# Designing a nanobody against ParE

The target was the plasmid stabilization system protein ParE from an unclassified Imperialibacter.

Target sequence: MTFEVVIKPDAERDISESAIWYEKKVTGLGRDFLDALETMFLRLETRPLIYQPRYKLVRMAKLKRFPFCVHFTIEKEKIIVHAVLHTKKSPRIWLKRQK

Starting nanobody, numbered sequentially along the chain: QVQLQESGGGLVQPGGSLRLSCAASGSISRALLEGWYRQPPGKQREWVATIFSNGGPLYADSVKGRFAISRDNAKNTVYLQMNDLKPEDTAVYYCNALAGGRRSWGQGTQVTVSS

The two are predicted to dock like this:
Amino acid sequence: MTFEVVIKPDAERDISESAIWYEKKVTGLGRDFLDALETMFLRLETRPLIYQPRYKLVRMAKLKRFPFCVHFTIEKEKIIVHAVLHTKKSPRIWLKRQK
Amino acid sequence: QVQLQESGGGLVQPGGSLRLSCAASGSISRALLEGWYRQPPGKQREWVATIFSNGGPLYADSVKGRFAISRDNAKNTVYLQMNDLKPEDTAVYYCNALAGGRRSWGQGTQVTVSS
Repeated sequence: MTFEVVIKPDAERDISESAIWYEKKVTGLGRDFLDALETMFLRLETRPLIYQPRYKLVRMAKLKRFPFCVHFTIEKEKIIVHAVLHTKKSPRIWLKRQK
Repeated sequence: QVQLQESGGGLVQPGGSLRLSCAASGSISRALLEGWYRQPPGKQREWVATIFSNGGPLYADSVKGRFAISRDNAKNTVYLQMNDLKPEDTAVYYCNALAGGRRSWGQGTQVTVSS
């Protein structure tokens, strides 16, 4: 069984802003960040349940080489990506997005 | 389900220009990012340029100042304007997009820069 990854507009913005920031720091690093995200999304498509719910059914998956977490929920056969945030960011940021 | 089709490749002399197009079709949700890669003869594919849905473009150092990526959302098309072409720009150029958590790739278009 595979899940469909759906990236919400706020999460798209998170990804774009972080990738741009990394690329401005070091040429190629923004691309590496996007590659790490693609790898994570592919993993979520097949094994999302290994990431247990943390808060209000939201699950968190940390990227391997970057201090960022993908915040997502599972709705039937869909992985809803709500945020991609630095690991030091408060979970309350994405709660504000739900309102 | 997203299909990408490149066009605009060809043979050009050094110093010349080409404009590549990447048209998206099929079941389209909004692509997260779109970009260009190239594979020179006998070498691995390398990144060229990326355009974000809400941000400015990014370029590899080897093409910065010579190439310009742009997007026409109404036509679901991304363009790569290539100026001041050099023999080392000879490659098959591929576009891609990240949609639904997956990268989709086009079939490639050949660019040959030769005197």

All complexes described here were computed, and every outcome is a prediction drawn from them rather than a measurement.

## The CDR loops and the target's helices

The first candidate carried two CDR2 mutations, N54H and L58H. In the starting design, which served as the reference, N54 formed a hydrogen bond with target S16, and L58 rested against target E23. The candidate ranked lower. It could not be placed reliably on the target, so its new contacts were unknown. Either rigid histidine ring may have fitted poorly against the helix.

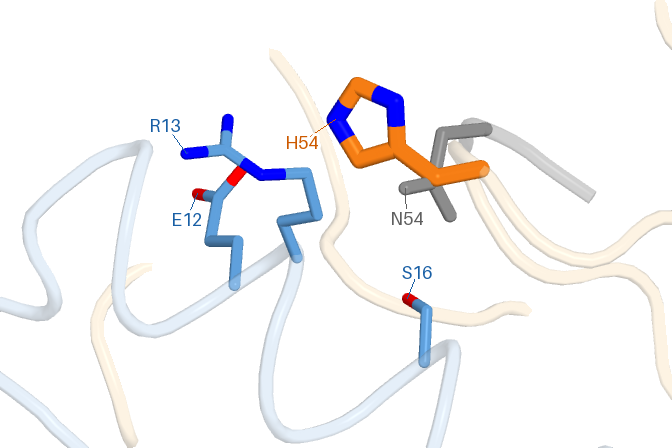
N54H overlaid on the reference pose near target E12, R13 and S16, with the old side chain in gray, the new one in orange and target residues in blue. In every panel, a dashed line is a polar contact in that particular model; the description keeps to bonds found in a majority of the models.

Next, L58R was paired with R103N. Binder L58 lay against target E23, while R103 in CDR3 formed salt bridges with target D35 and E38 and a backbone hydrogen bond with E38. The pair came out behind in the prediction, with no dependable binding arrangement. A short, neutral asparagine cannot replace arginine's charge pairing, which offered one plausible explanation, although L58R may also have contributed.

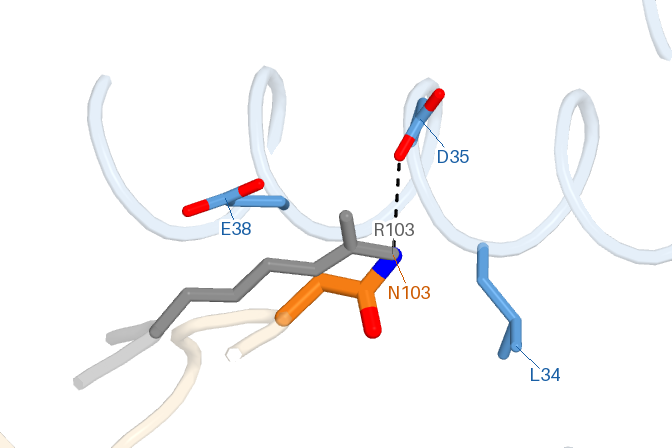
R103N beside target L34, D35 and E38.

The following candidate combined F52Y with G100A. The binder's F52 ring sat among target S16, A19, I20 and L34, whereas G100 only grazed target V5 and E45. By the model, this candidate was less likely to bind, and its position was uncertain. Tyrosine's hydroxyl may have lacked room or a partner in the largely nonpolar site, or alanine may have restricted the CDR3 backbone.

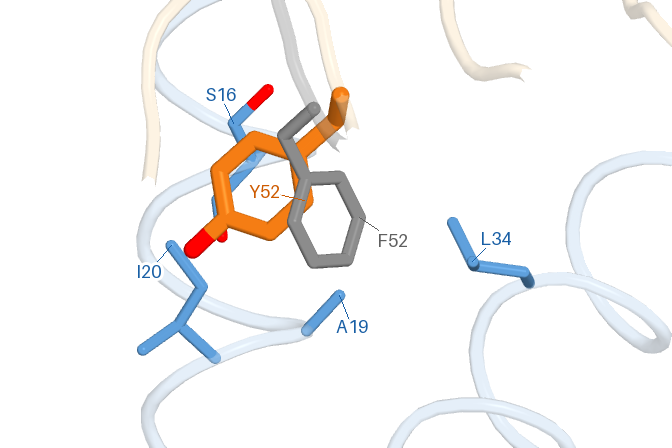
F52Y superimposed on the reference pose, with target S16, A19, I20 and L34.

L33S and L58F altered two binder leucines, which touched target L34 and E23, respectively. The candidate ranked worse and yielded no trustworthy complex. Serine probably gave up the hydrophobic contact with L34, and phenylalanine may have been awkward beside the helix, but the two effects could not be separated.

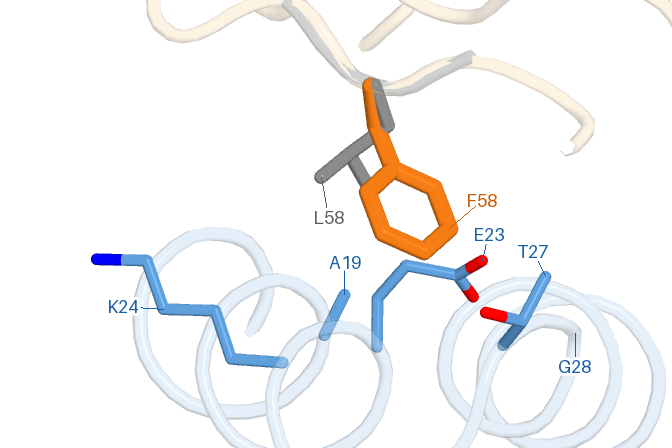
L58F overlaid on the reference pose near target A19, E23, K24, T27 and G28.

F52R was then tried with R103K. These mutations replaced the ring that covered target S16, A19, I20 and L34, and the arginine that paired with target D35 and E38. The prediction put the candidate behind the reference, again without a well-defined placement. Burying a charge among nonpolar residues is usually costly, making F52R a reasonable suspect. Lysine preserved the charge at 103, though with less capacity for hydrogen bonding.

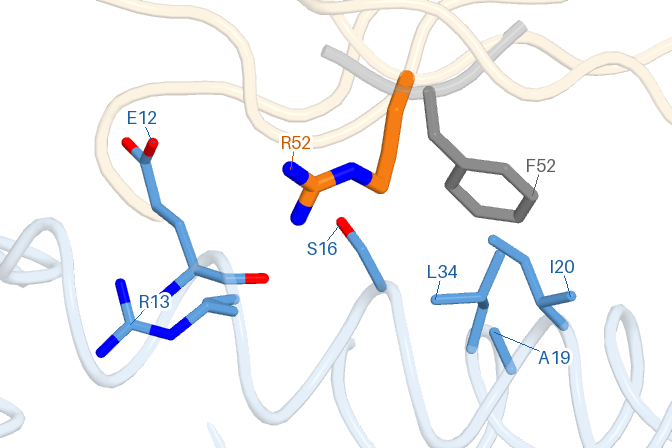
F52R superimposed on the reference pose, with target E12, R13, S16, A19, I20 and L34.

## The strand edge and the helical face

L32Y and G100Y introduced two aromatic rings. Binder L32, in CDR1, had contacted target E12 and I15, and G100 had brushed target V5 and E45. The candidate ranked about level with the reference, which was retained. Y32 touched target I7 and E12 but not I15, while Y100 lay along target E4 and V6. There appeared to be room for large side chains near the strand, but filling it brought no net advantage.

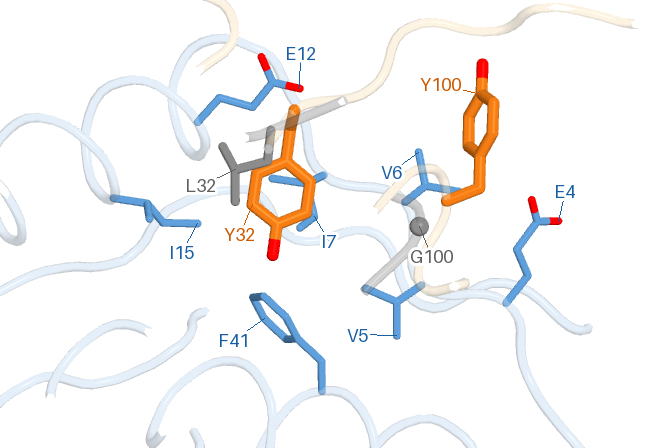
L32Y and G100Y with target E4, V5, V6, I7, E12, I15 and F41.

L58M was tested alone, replacing the binder leucine that leaned on target E23. This candidate was far more likely to bind, by the model, and became the reference. M58 kept the E23 contact and also reached target A19 and I20. Elsewhere, binder Y37 gained a hydrogen bond to target R31, although binder R103 now lay close to that same positive residue.

Because it was the only mutation, methionine could take the credit. Its unbranched, flexible, nonpolar chain probably followed the helix surface more closely than leucine could. Histidine, arginine and phenylalanine each lack part of that combination, though they had been tested only alongside other mutations.

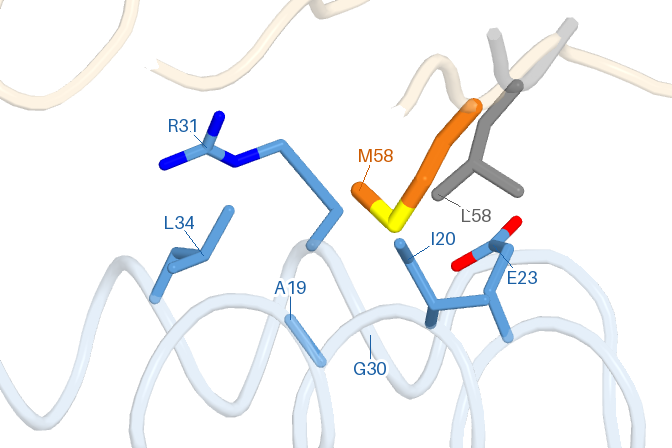
L58M with target A19, I20, E23, G30, R31 and L34.

The next candidate added T50S and L98M. Binder T50 made only glancing contact with target R31, and L98 sat against target E38. It ranked lower and was set aside. S50 had no consistent partner on the target, while M98 still touched E38. These small differences did little to explain the result, though removing branched side chains may have loosened the support for the loops.

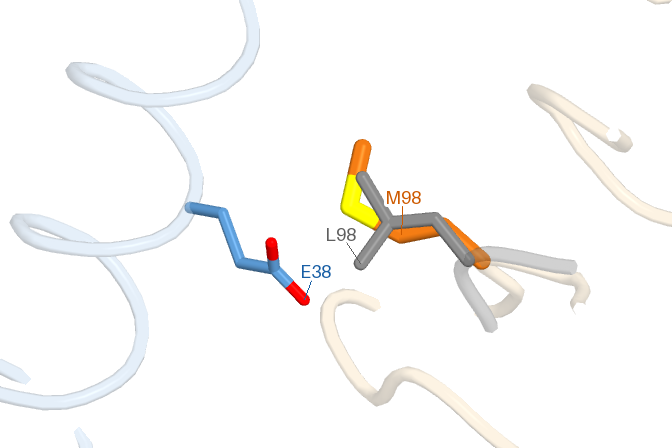
L98M beside target E38.

N54L and P57T both fell in CDR2, where N54 was hydrogen-bonded to target S16 and P57 had no lasting contact with the target. The candidate came out ahead in the prediction, and both mutations were carried forward. L54 gave up the hydrogen bond and settled against target R13, while T57 lightly touched target I20. Leucine may have benefited from the hydrocarbon portion of arginine's side chain, or removing proline may have relaxed the loop. Neither mutation was tested alone.

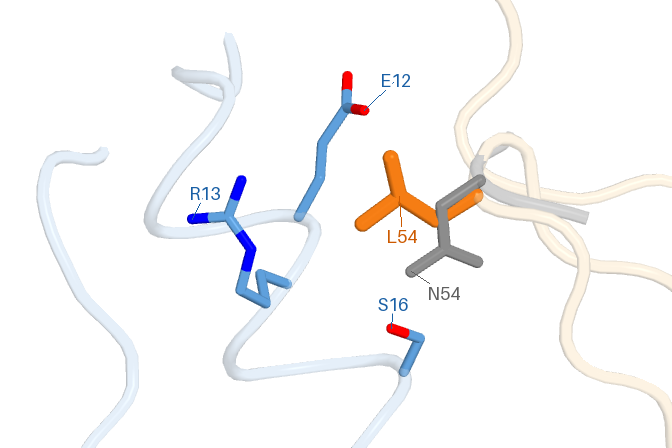
N54L with target E12, R13 and S16.

L32I was combined with G101A. In the current reference, binder L32 contacted target I7, E12 and I15, and G101 skimmed target V5, F41, L42 and E45. This pair ranked higher and became the new reference. I32 kept the same neighbors as leucine, whereas A101 turned the faint contacts of glycine into close ones. Its methyl group plausibly filled a shallow, mostly hydrophobic hollow between strand and helix, although this comparison alone could not divide the credit.

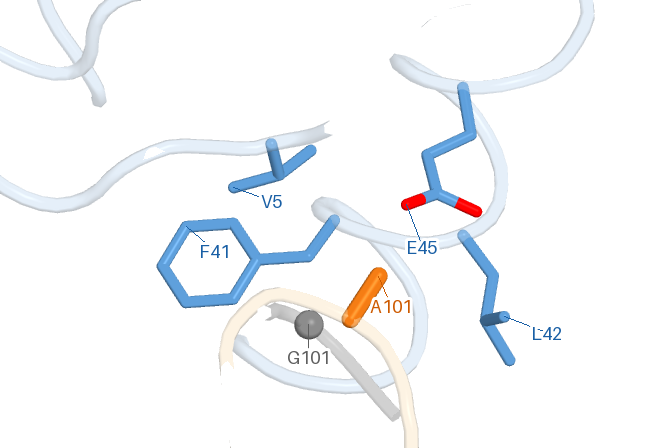
G101A among target V5, F41, L42 and E45.

## The patch beneath position 52

F52L and S53T changed adjacent binder residues. F52 spanned target S16, A19, I20 and L34, and S53 formed a hydrogen bond with target E12. The prediction scarcely distinguished the candidate from the reference, so neither mutation was kept.

L52 reached only S16 and I20, T53 merely grazed E12, and binder W47 lost contact with target E23. However, binder M58 now touched target L34, and binder L54 touched target S16. These neighbors may have compensated by covering surface that the ring had vacated.

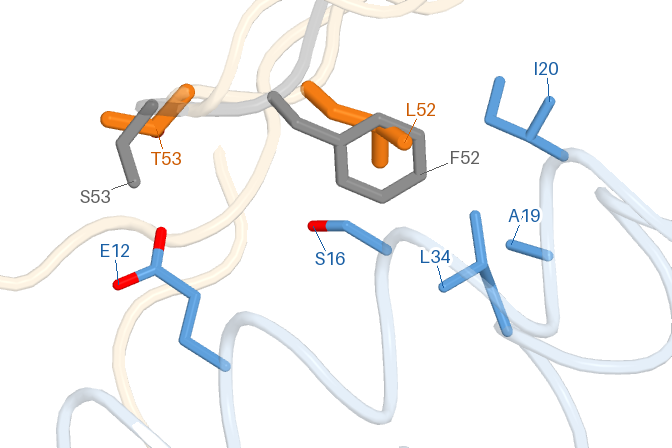
F52L and S53T with target E12, S16, A19, I20 and L34.

F52V came next, together with L98F. The original binder residues contacted the target's S16, A19, I20 and L34 patch and its E38, respectively. This candidate ranked far worse. V52 retained only S16 and I20, although F98 added target F41 to its E38 contact.

The surrounding contacts also shifted. Binder S53 moved its hydrogen bond from target E12 to S16, binder L54 exchanged target E12 for S16 and E17, and binder W47 lost target E23. Valine may have been too short to hold CDR2 in place, and unlike in the leucine candidate, M58 did not take over L34. The larger ring at 98 could also have disturbed the fit.

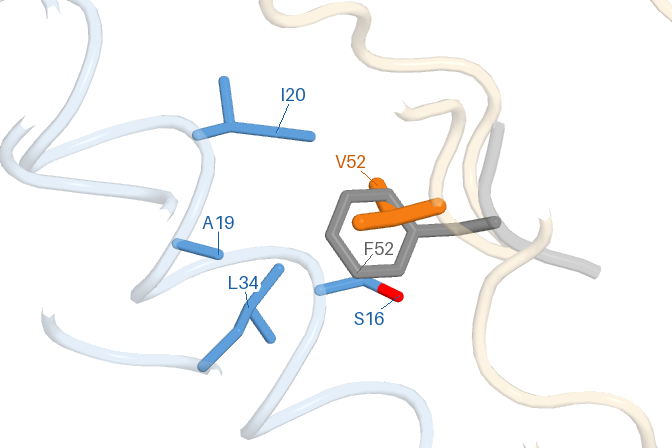
F52V with target S16, A19, I20 and L34.

Another candidate joined F52S to L54Y, replacing both the ring on that patch and the binder leucine lying against target E12 and R13. It fell far behind in the prediction, and no credible placement emerged. Small, polar serine probably left the hydrophobic patch uncovered, and a tyrosine two residues away evidently did not rescue it.

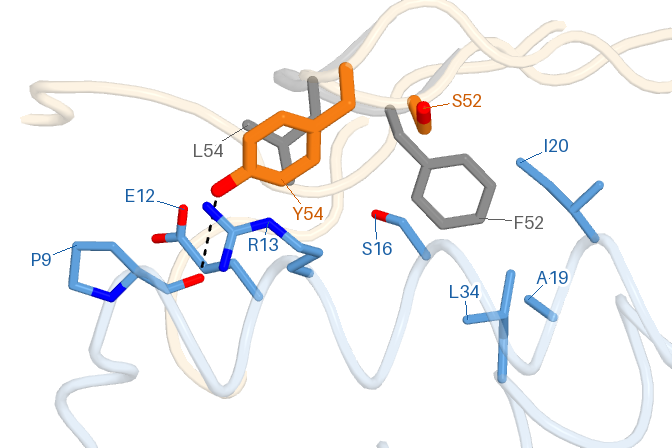
L54Y and F52S with target P9, E12, R13, S16, A19, I20 and L34.

F52Y was then revisited with Y59E. Binder F52 still occupied its patch, while Y59 lay within light contact of target E23 and T27. By the model, the candidate was far less likely to bind, and its orientation was unresolved. Both candidates containing Y52 had now ranked lower, consistent with a poorly accommodated hydroxyl. Here, though, the new glutamate might also have been repelled by target E23.

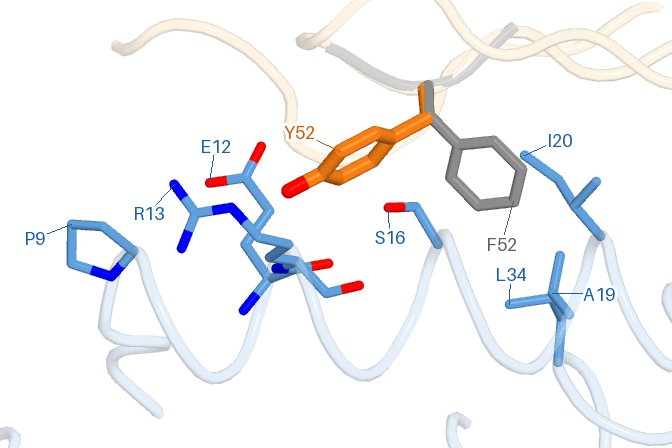
F52Y overlaid on the reference pose, with target P9, E12, R13, S16, A19, I20 and L34.

## CDR1 between strand and helix

I32V and G56A removed a carbon from one side chain and added one to another. Binder I32 contacted target I7, E12 and I15, and G56 just brushed target I20. The candidate ranked lower. V32 no longer reached I15, and A56 touched I20 as lightly as glycine had. Y32 had also lost I15 without an overall penalty, so that loss was an incomplete explanation. Valine's smaller volume or reduced backbone freedom at 56 may have mattered.

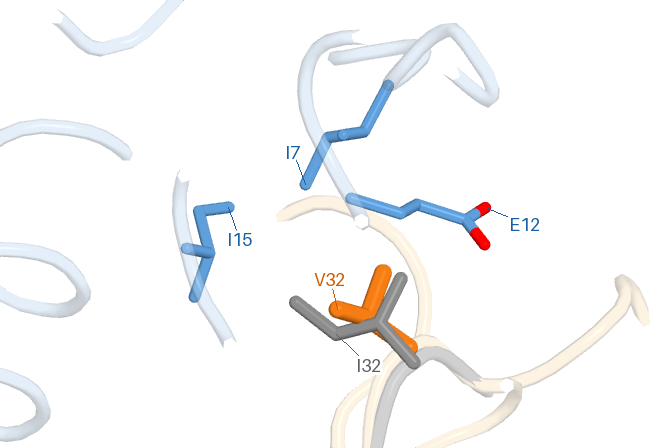
I32V with target I7, E12 and I15.

The single mutation I32L restored the binder's original leucine in place of the isoleucine touching target I7, E12 and I15. The candidate was about as likely to bind, by the model, and the reference stood. L32 kept those neighbors, although binder A101 lost contact with target V5. Since leucine and isoleucine performed alike, the earlier gain from L32I with G101A most likely came from the alanine.

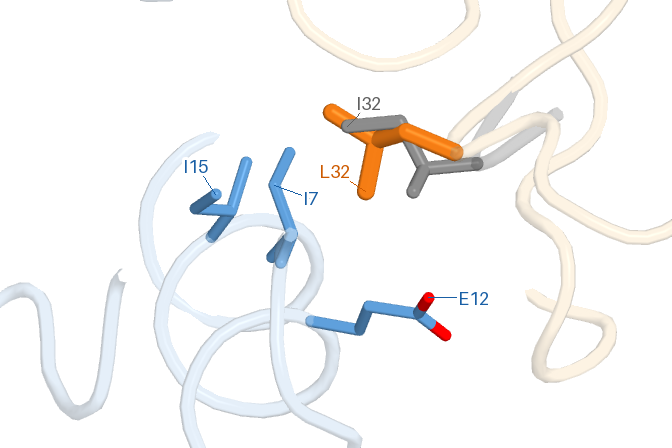
I32L with target I7, E12 and I15.

## What ParE wants from a binder

The best design carried L32I, N54L, P57T, L58M and G101A. It ranked far higher than the starting nanobody, and its interface was predicted with confidence.

Final sequence: QVQLQESGGGLVQPGGSLRLSCAASGSISRAILEGWYRQPPGKQREWVATIFSLGGTMYADSVKGRFAISRDNAKNTVYLQMNDLKPEDTAVYYCNALAGARRSWGQGTQVTVSS

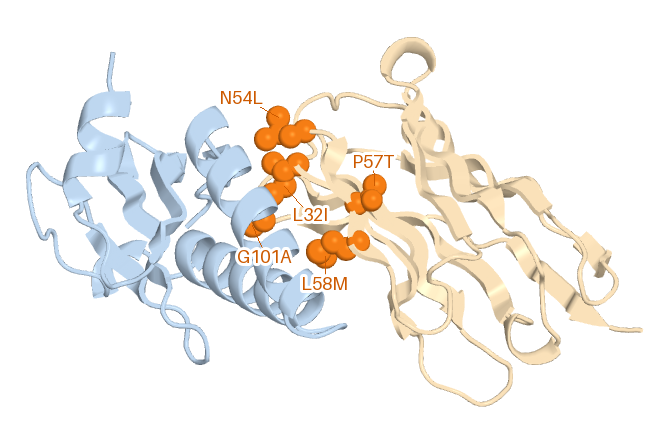
The complete final complex, with the target in pale blue, the binder in pale orange and the mutated side chains as orange spheres.

The predictions favored close nonpolar coverage of the target's helices. The clearest preference was for flexible methionine at binder position 58, lying across target A19, I20, E23 and G30. Beside it, position 52 needed a sizable hydrophobic side chain: phenylalanine reached target A19 and L34, and leucine was tolerated in combination with S53T. Binder position 32 accepted isoleucine or leucine against target I7, E12 and I15, and alanine suited position 101 near target V5, F41, L42 and E45. Binder L54 and T57 were favored as a pair.

Polar contacts surrounded this core in the final model. Binder R30, R102 and R103 formed salt bridges with target E4, E45 and E38, respectively, while binder Y37, S53 and D61 formed hydrogen bonds with target R31, E12 and T27. Binder L33, W47 and L98 added packing against the helices. Most of these positions were varied little or not at all.

The predictions argued against small, charged or hydroxyl-bearing residues at binder position 52, against rings or charge at 58, and against giving up L33 or R103. Those cautions all rested on paired mutations, so they were less certain than the preference for M58.